# Shaping a nanobody against a TraR/DksA family regulator

A surface that mixes charged and greasy side chains poses an awkward chemical problem. A binder gains by covering the nonpolar parts, but every charge it buries along the way needs a partner to make up for lost water. The site here, on a TraR/DksA family transcriptional regulator from Gammaproteobacteria, is such a surface, with acids, arginines and hydrophobic residues spread over helices and a connecting loop. All structures and binding effects described here are computed, and none has been measured.

Target sequence: MDTKQIKNKLLAQRAELLRRVAAIKADFAQGKPADFSEQTTESENDDVLRSLRLEAETEIRQINRALEQIDAGEYGTCERCGDAIPAGRLEAIPEATLCTRCA

Starting nanobody: QVQLQESGGGLVQSGGSLRLSCAASRNISSILFVGWYRQAPGNQRELVASIFRSGSTDYVDSVKGRFTISRDIAENTVYLQMNSLNPEDTAVYYCKGISFESGRFKTYWGKGTQVTVSS

Here is the predicted structure of the unmutated complex.
């Protein structure tokens, strides 16, 4: 697996996640609707959006860690135990920095 | 465009179990969030259980330990396993999906499935 191709994939994933975070931040900056005709509470909708932002931010941090490993020449090595991360795991989760046992 | 359809509702005695299904018309891997909501007569819909694309799940306190949300990516389906049902669980159950497409969040609702728990 070419590390340049992996790096480009990770950068594209990060760009998409940053767009999601920006969209959530823009939604909160506009304020909440005053209309309560919706069939769910506004606080439940806000909690879901906060969770989506946290999920995206967590993925961004994982991608940044993987990019650091690529730049250091250490991509594919488990940060906890030092074993090689299985190729199938890296193909499915390019941002993985832990092997299956340590994850 | 995603269409969601619920199934698996019905009448069950107190203490019984039901498994609800939320089938998506397209690839569920593009859906960031799937939540099960319920609405009893005279009440607003409330979030009961949720699953994010990462696999992370969350539950309202009243169903913790009794309900389990799960998904099958190959079948494009999210499930809600409901055990130890009691009459207070009686409601119409809806699934909601959220995707992020073309720079915008899109929300999808199913039409609902009735769950009735008899004492």
């Amino acid at each position: 697996m070419d590390t340049k191709q992996i790096k480009n994939k990770l950068l594209a994933q990060r760009a998409e996640l940053l767009r999601r975070v920006a969209a959530i931040k823009a939604d909160f900056a506009q304020g909440k609707p005053a209309d309560f005709s919706e069939q769910t509470t506004e606080s439940e909708n806000d909690d879901v959006l906060r969770s989506l932002r946290l999920e995206a931010e967590t993925e961004i941090r994982q991608i940044n860690r993987a990019l650091e490993q690529i730049d250091a020449g250490e991509y594919g090595t488990c940060e906890r135990c030092g074993d090689a991360i299985p190729a199938g795991r890296l193909e499915a989760i390019p941002e993985a920095t832990l092997c299956t046992r340590c994850a | 465009q995603v269409q969601l359809q619920e199934s698996g509702g019905g009448l069950v005695q107190s203490g019984g179990s039901l498994r609800l299904s939320c089938a998506a018309s397209r690839n569920i891997s593009s859906i960031l969030f799937v939540g099960w909501y319920r609405q009893a007569p005279g009440n607003q819909r409330e979030l009961v259980a949720s699953i994010f694309r990462s696999g992370s799940t969350d539950y309202v306190d009243s169903v913790k330990g009794r309900f389990t949300i799960s998904r099958d990516i190959a079948e494009n389906t999210v499930y809600l396993q409901m055990n130890s049902l009691n009459p207070e669980d009686t409601a119409v159950y809806y699934c909601k999906g959220i995707s992020f497409e073309s720079g915008r969040f899109k929300t999808y609702w199913g039409k609902g499935t009735q769950v009735t728990v008899s004492s």

Numbering runs sequentially along each chain, without an antibody numbering scheme. Each trial makes one or more replacements in the nanobody and is compared with the template, the best design up to that point.

Trial 1. F100→G removes a CDR3 ring that rests against target E16, R19, R20 and A23. The variant ranks far lower, and no reliable complex is predicted. The ring probably anchors the loop by covering the small alanine and the carbon stems of its charged neighbors. Glycine leaves that surface bare and may also loosen the loop.

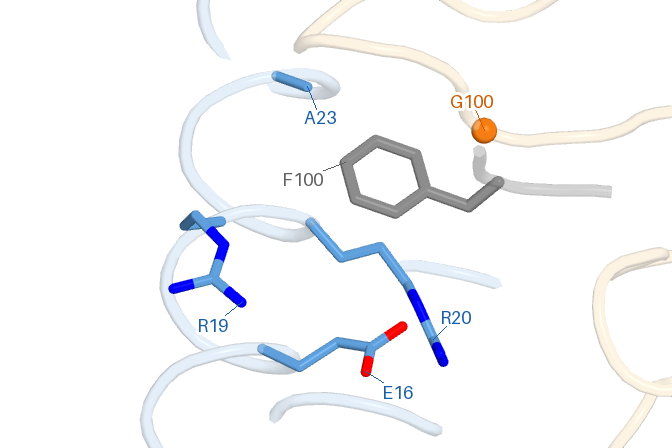
F100→G beside target E16, R19, R20 and A23, with the old side chain in gray, the new one in orange and target residues in blue. Dashes in these pictures mark polar contacts in a single prediction; the text follows the consensus of the predictions, so the two can differ.

Trial 2. F33→H/K106→R changes a CDR1 ring lying on target V48 and a CDR3 lysine with no lasting contact. The ranking is essentially unchanged, so the template stays. H33 still covers V48, R106 only grazes target D35, and the nanobody's L47 picks up contact with target E44. A smaller, more polar ring seems acceptable at 33.

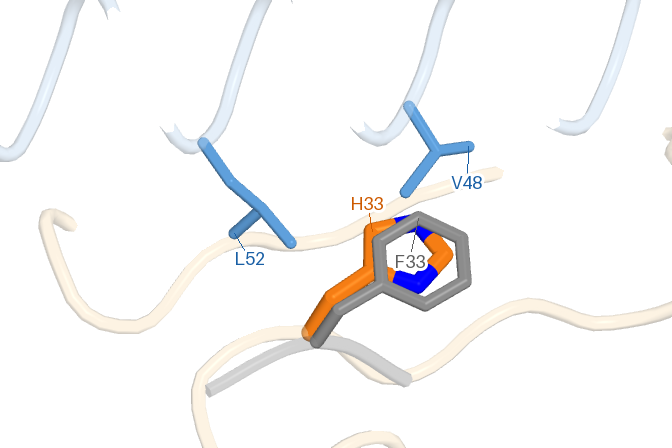
F33→H with target V48 and L52.

Trial 3. L32→F/S54→L replaces a CDR1 leucine that touches target R20 and a CDR2 serine hydrogen-bonded to target E55. Predicted binding is much worse, with no dependable placement on the target. Both side chains grow, and leucine brings grease toward an acid, so crowding or poor chemistry at either position could be responsible.

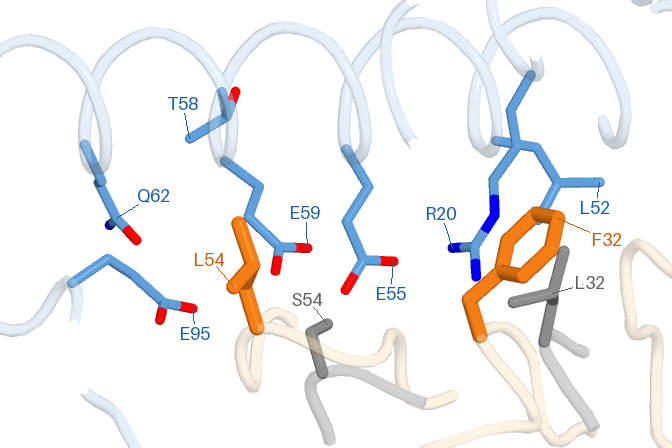
L32→F/S54→L with nearby target residues, including R20, L52 and E55.

Trial 4. F33→H/K96→R/T107→S alters the ring on target V48, a CDR3 lysine hydrogen-bonded to target N45, and a CDR3 threonine without a steady partner. This design ranks higher and becomes the template. H33 stays on V48, R96 keeps the N45 bond, and both R96 and S107 reach target F36. The nanobody's L47 backbone also bonds to target E44. Better coverage of F36 is a plausible reason, though no replacement is tested alone.

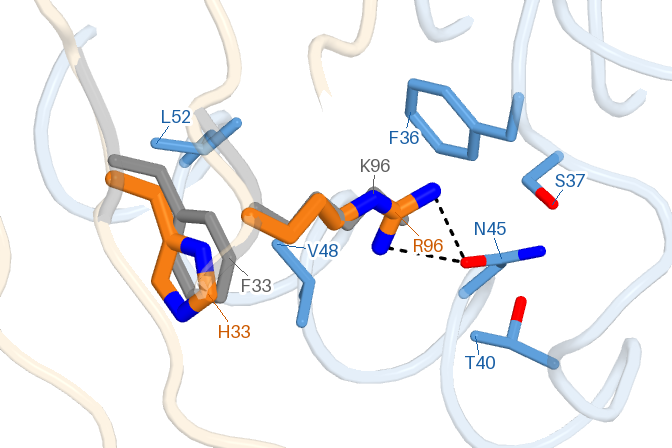
F33→H/K96→R among target F36, S37, T40, N45, V48 and L52.

Trial 5. S56→R/S107→P changes a CDR2 serine at the fringe of target E55 and the serine on target F36. The result is about level with the template, which is retained. R56 forms a hydrogen bond to target S51, and P107 remains against F36. The new bond may do little more than replace bonds to water.

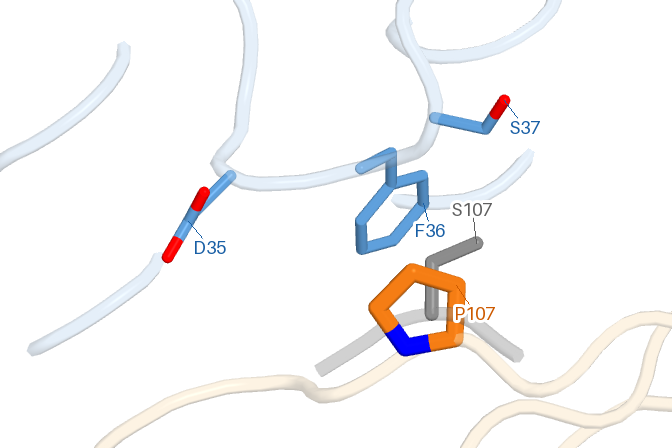
S107→P next to target D35, F36 and S37.

Trial 6. L32→K swaps the leucine that leans on target R20 for a lysine. The design is predicted to bind far worse and finds no convincing pose. Leucine can lie along the arginine's carbon chain without an electrostatic penalty, whereas lysine probably brings two positive charges too close.

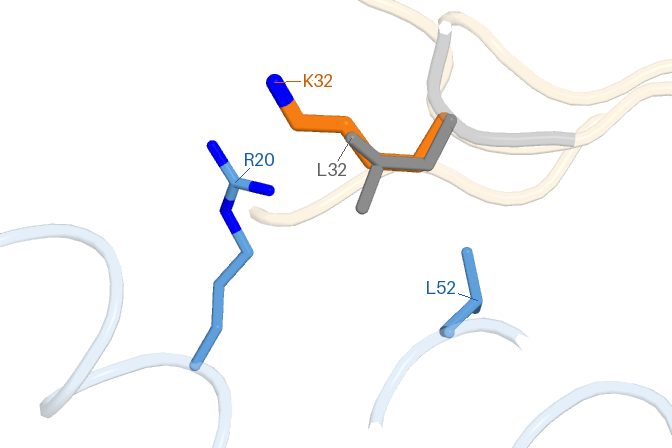
L32→K near target R20 and L52.

Trial 7. H33→Y/I98→R replaces the histidine on target V48 and a CDR3 isoleucine that, in this template, touches target F36. The pair ranks far lower, without a trustworthy complex. Arginine may force a charge into hydrophobic surroundings, but the larger ring at 33 could also be at fault.

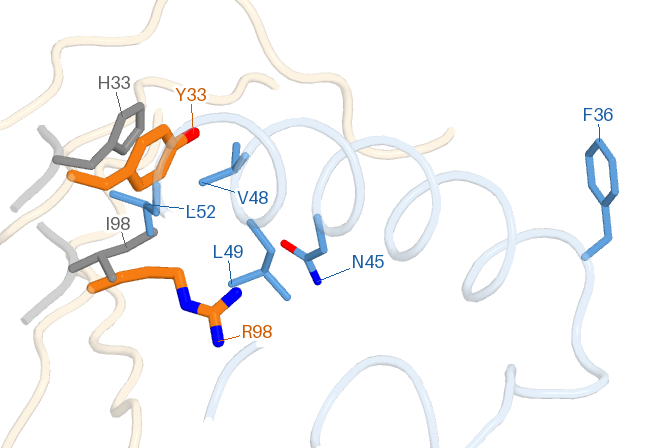
H33→Y/I98→R among target F36, N45, V48, L49 and L52.

Trial 8. S54→A removes the hydroxyl from the serine that bonds to target E55. Predicted binding hardly moves, and the template keeps its serine. A54 sits against E55 and hydrogen-bonds to it through the backbone, which suggests that a small residue can serve here without a hydroxyl.

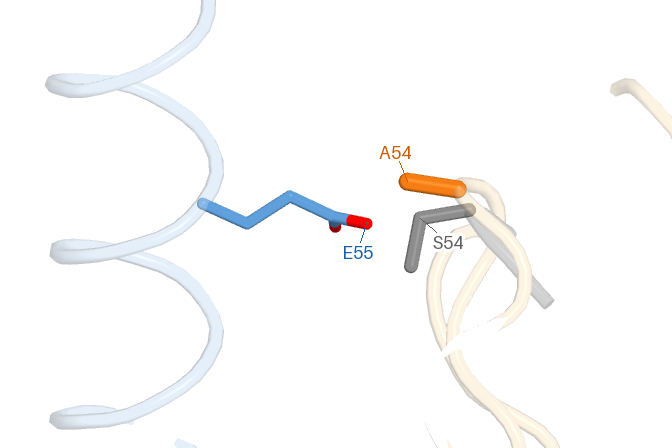
S54→A beside target E55.

Trial 9. I98→K puts a lysine in place of the isoleucine on target F36. It ranks lower. K98 touches target V48 and bonds to target N45, while the nanobody's R96 loses both N45 and F36. The lysine appears to displace its positively charged neighbor, so the new bond comes at the expense of an existing one.

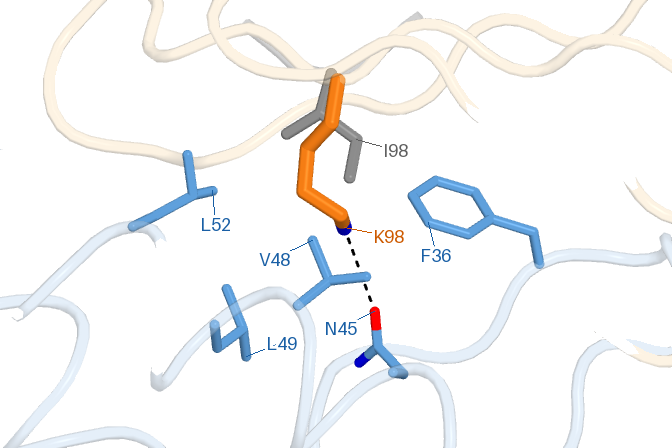
I98→K with target F36, N45, V48, L49 and L52.

Trial 10. L32→E/F105→E/K106→R changes the leucine on target R20, a CDR3 ring covering target I24, L49 and L52, and the lysine that skims target D35. The combination is predicted to bind worse. Salt bridges form from E32 to R20 and from R106 to D35, but E105 leaves its hydrophobic patch and lies near target D27, another acid. The nanobody's F100 also slips off target E16, R19 and A23. The lost packing and the repulsion probably outweigh the new charge pairs.

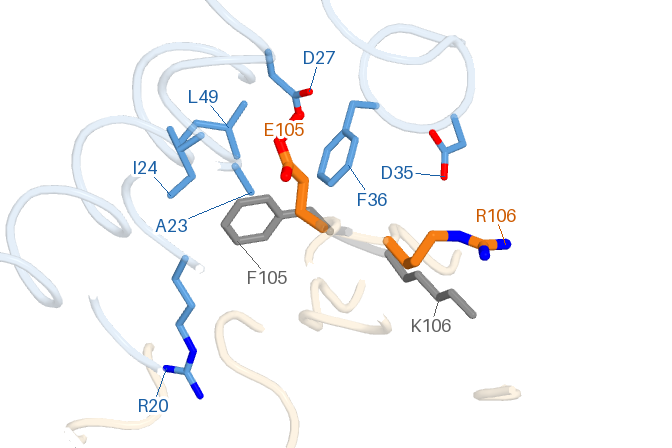
F105→E/K106→R with surrounding target residues, including I24, D27, D35, F36 and L49.

Trial 11. I98→M/F100→L exchanges the isoleucine on target F36 and the ring on target E16, R19, R20 and A23 for other hydrophobic residues. The variant ranks about the same and is not carried forward. M98 spreads across target F36, V48, L49 and L52, while L100 retains only R20 and A23. Both may be tolerated, or a gain at one may offset a loss at the other.

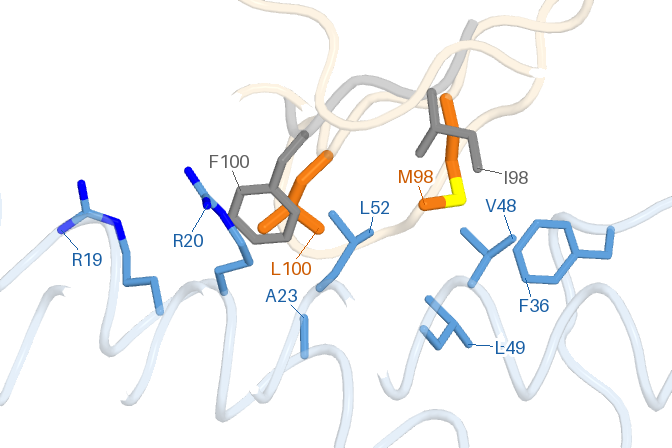
I98→M/F100→L with target R19, R20, A23, F36, V48, L49 and L52.

Trial 12. R96→I replaces the arginine that lies on target F36 and bonds to target N45. Predicted binding worsens. I96 only brushes target F36 and S37, and a new bond from the nanobody's S107 to the F36 backbone does not make up the difference. The position seems to need the reach and hydrogen-bond donor that lysine and arginine share.

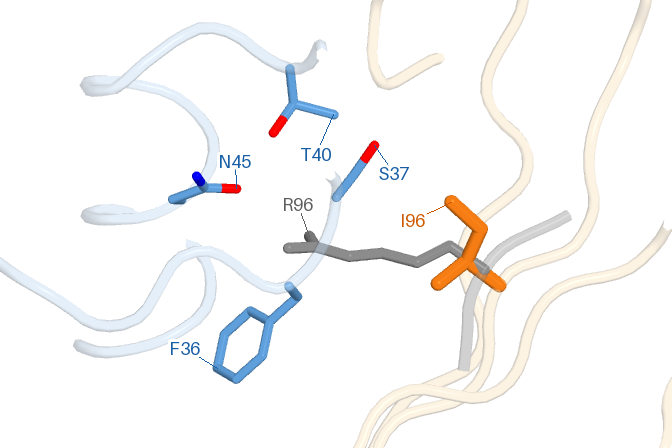
R96→I near target F36, S37, T40 and N45.

Trial 13. S56→Y/F100→N/F105→N changes the serine near target E55, the ring on target R20 and A23, and the ring on target I24, L49 and L52. The design falls far below the template and has no credible pose. Short amides are likely poor covers for these nonpolar surfaces, although the effects of the three replacements cannot be separated.

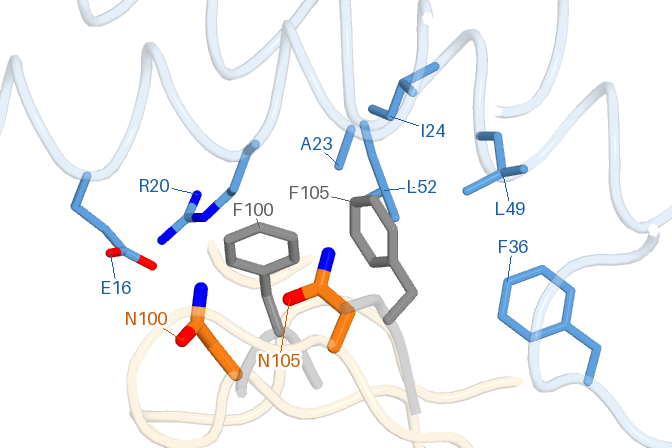
F100→N/F105→N laid onto the earlier design's pose, with target E16, R20, A23, I24, F36, L49 and L52.

Trial 14. D58→K/S107→D replaces a CDR2 aspartate that has no regular partner and the serine on target F36. Predicted binding improves, making this the new template. K58 bonds to target S51. D107 stays on F36 and hydrogen-bonds to both the backbone and side chain of target S37, while the nanobody's R96 lets go of F36. A firmer hold on the target's loop could explain the gain, as could trading an acid for a base near an acidic helix.

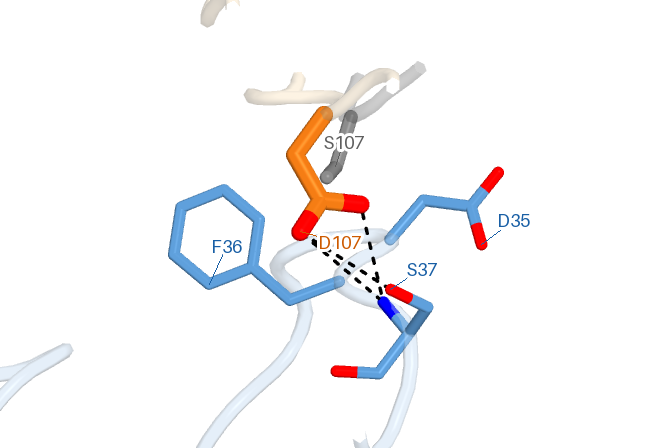
S107→D with target D35, F36 and S37.

Trial 15. F100→N, this time alone, replaces the ring now resting on target R19, R20 and A23. The variant ranks far lower. N100 makes no lasting contact, and the nanobody's R45 loses a backbone bond to target T40. With glycine and asparagine both costly, and leucine tolerated alongside M98, hydrophobic bulk looks like the requirement.

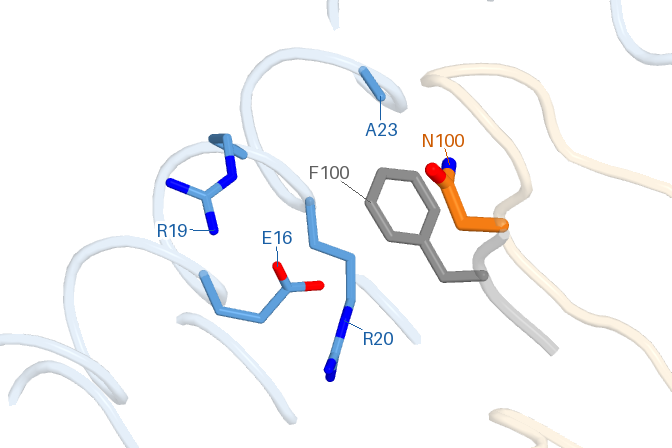
F100→N beside target E16, R19, R20 and A23.

Trial 16. F52→K replaces a CDR2 ring lying across target S51, L52 and E55. The design is predicted to bind better and takes over as the template. K52 preserves that packing and bonds to S51, which the nanobody's K58 releases. Framework residues Y37 and L47 also gain contact with target E44. Lysine probably suits this spot because its carbon chain covers the leucine while its charged tip stays in polar, acidic surroundings.

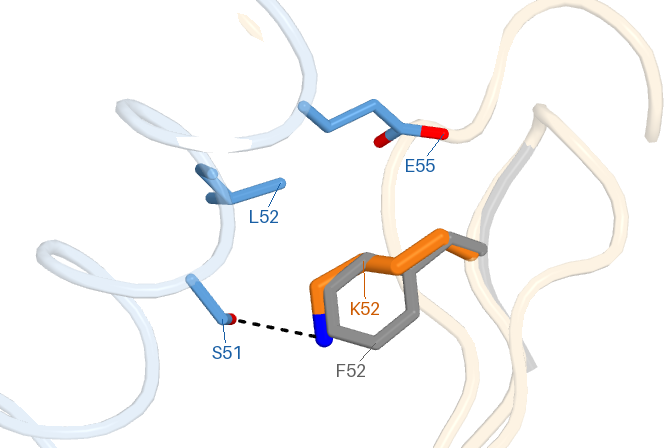
F52→K against target S51, L52 and E55.

Trial 17. F105→L/D107→S changes the aspartate bonded to target S37 and a ring that now spans target R20, I24, F36, L49 and L52, with a backbone bond to target D35. The ranking drops sharply. L105 holds only I24, S107 touches F36 without the S37 bonds, and the nanobody's I98 loses target V48. Leucine may be too small to bridge the patch, but the lost hydrogen bonds could matter too.

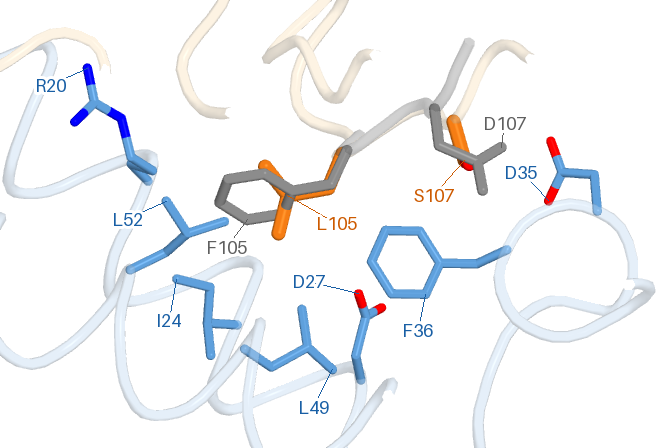
F105→L/D107→S with target R20, I24, D27, D35, F36, L49 and L52.

Trial 18. L32→Y/D107→Y puts tyrosines in place of the leucine on target R20 and the aspartate at target F36 and S37. Predicted binding is far worse, and no pose emerges with confidence. Either ring may be too bulky, and tyrosine is unlikely to reproduce the aspartate's hydrogen bonds. Both trials with a ring at 32 fare badly, but each includes another replacement.

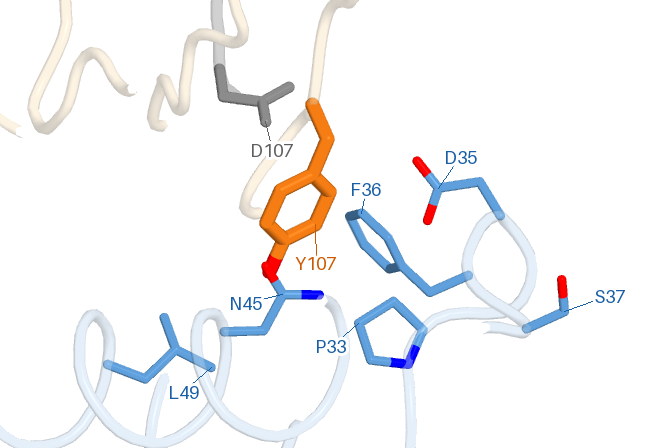
D107→Y near target P33, D35, F36, S37, N45 and L49.

The best design overall comes from trial 16 and carries F33→H/F52→K/D58→K/K96→R/T107→D relative to the start. It ranks far higher than the starting nanobody, and its predicted interface is moderately confident.

Final nanobody: QVQLQESGGGLVQSGGSLRLSCAASRNISSILHVGWYRQAPGNQRELVASIKRSGSTKYVDSVKGRFTISRDIAENTVYLQMNSLNPEDTAVYYCRGISFESGRFKDYWGKGTQVTVSS

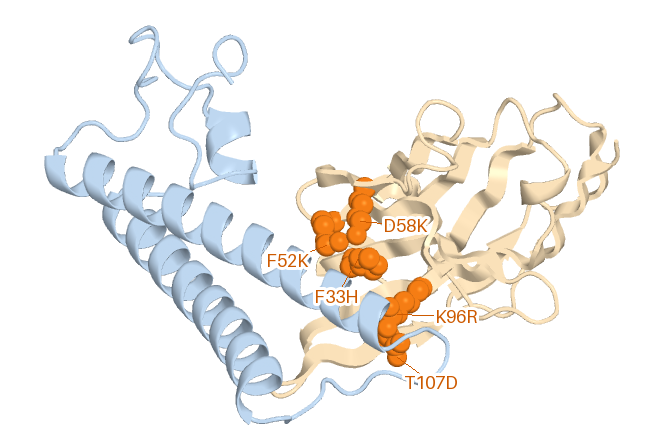
The final complex, with the target in pale blue, the nanobody in pale orange and the side chains that differ from the start as orange spheres.

For this target, the predictions favor a hydrophobic CDR3 flanked by well-placed polar groups. Nanobody position 100 needs a substantial nonpolar side chain over target R20 and A23. Position 105 does best with phenylalanine across target I24, F36, L49 and L52, though it is only ever changed alongside other residues. Position 98 suits isoleucine or perhaps methionine, and 32 is safest as leucine.

Around that core, the predictions favor a long donor at nanobody position 96 for target N45, lysine at 52 beside target S51 and E55, and a small residue at 54. Aspartate at 107, facing target S37, helps as part of a pair with lysine at 58. Histidine or phenylalanine at 33 covers target V48, while framework Y37, R45, L47 and W109 support the target's stretch from S37 to E44.

The replacements to avoid, by these predictions, are positive charges at nanobody positions 32 and 98, small or polar residues at 100, and a short hydrophobic residue at 96. Acids at 105 and large rings at 32 are also suspect. A new salt bridge or hydrogen bond is unlikely to pay if it costs the packing beside it.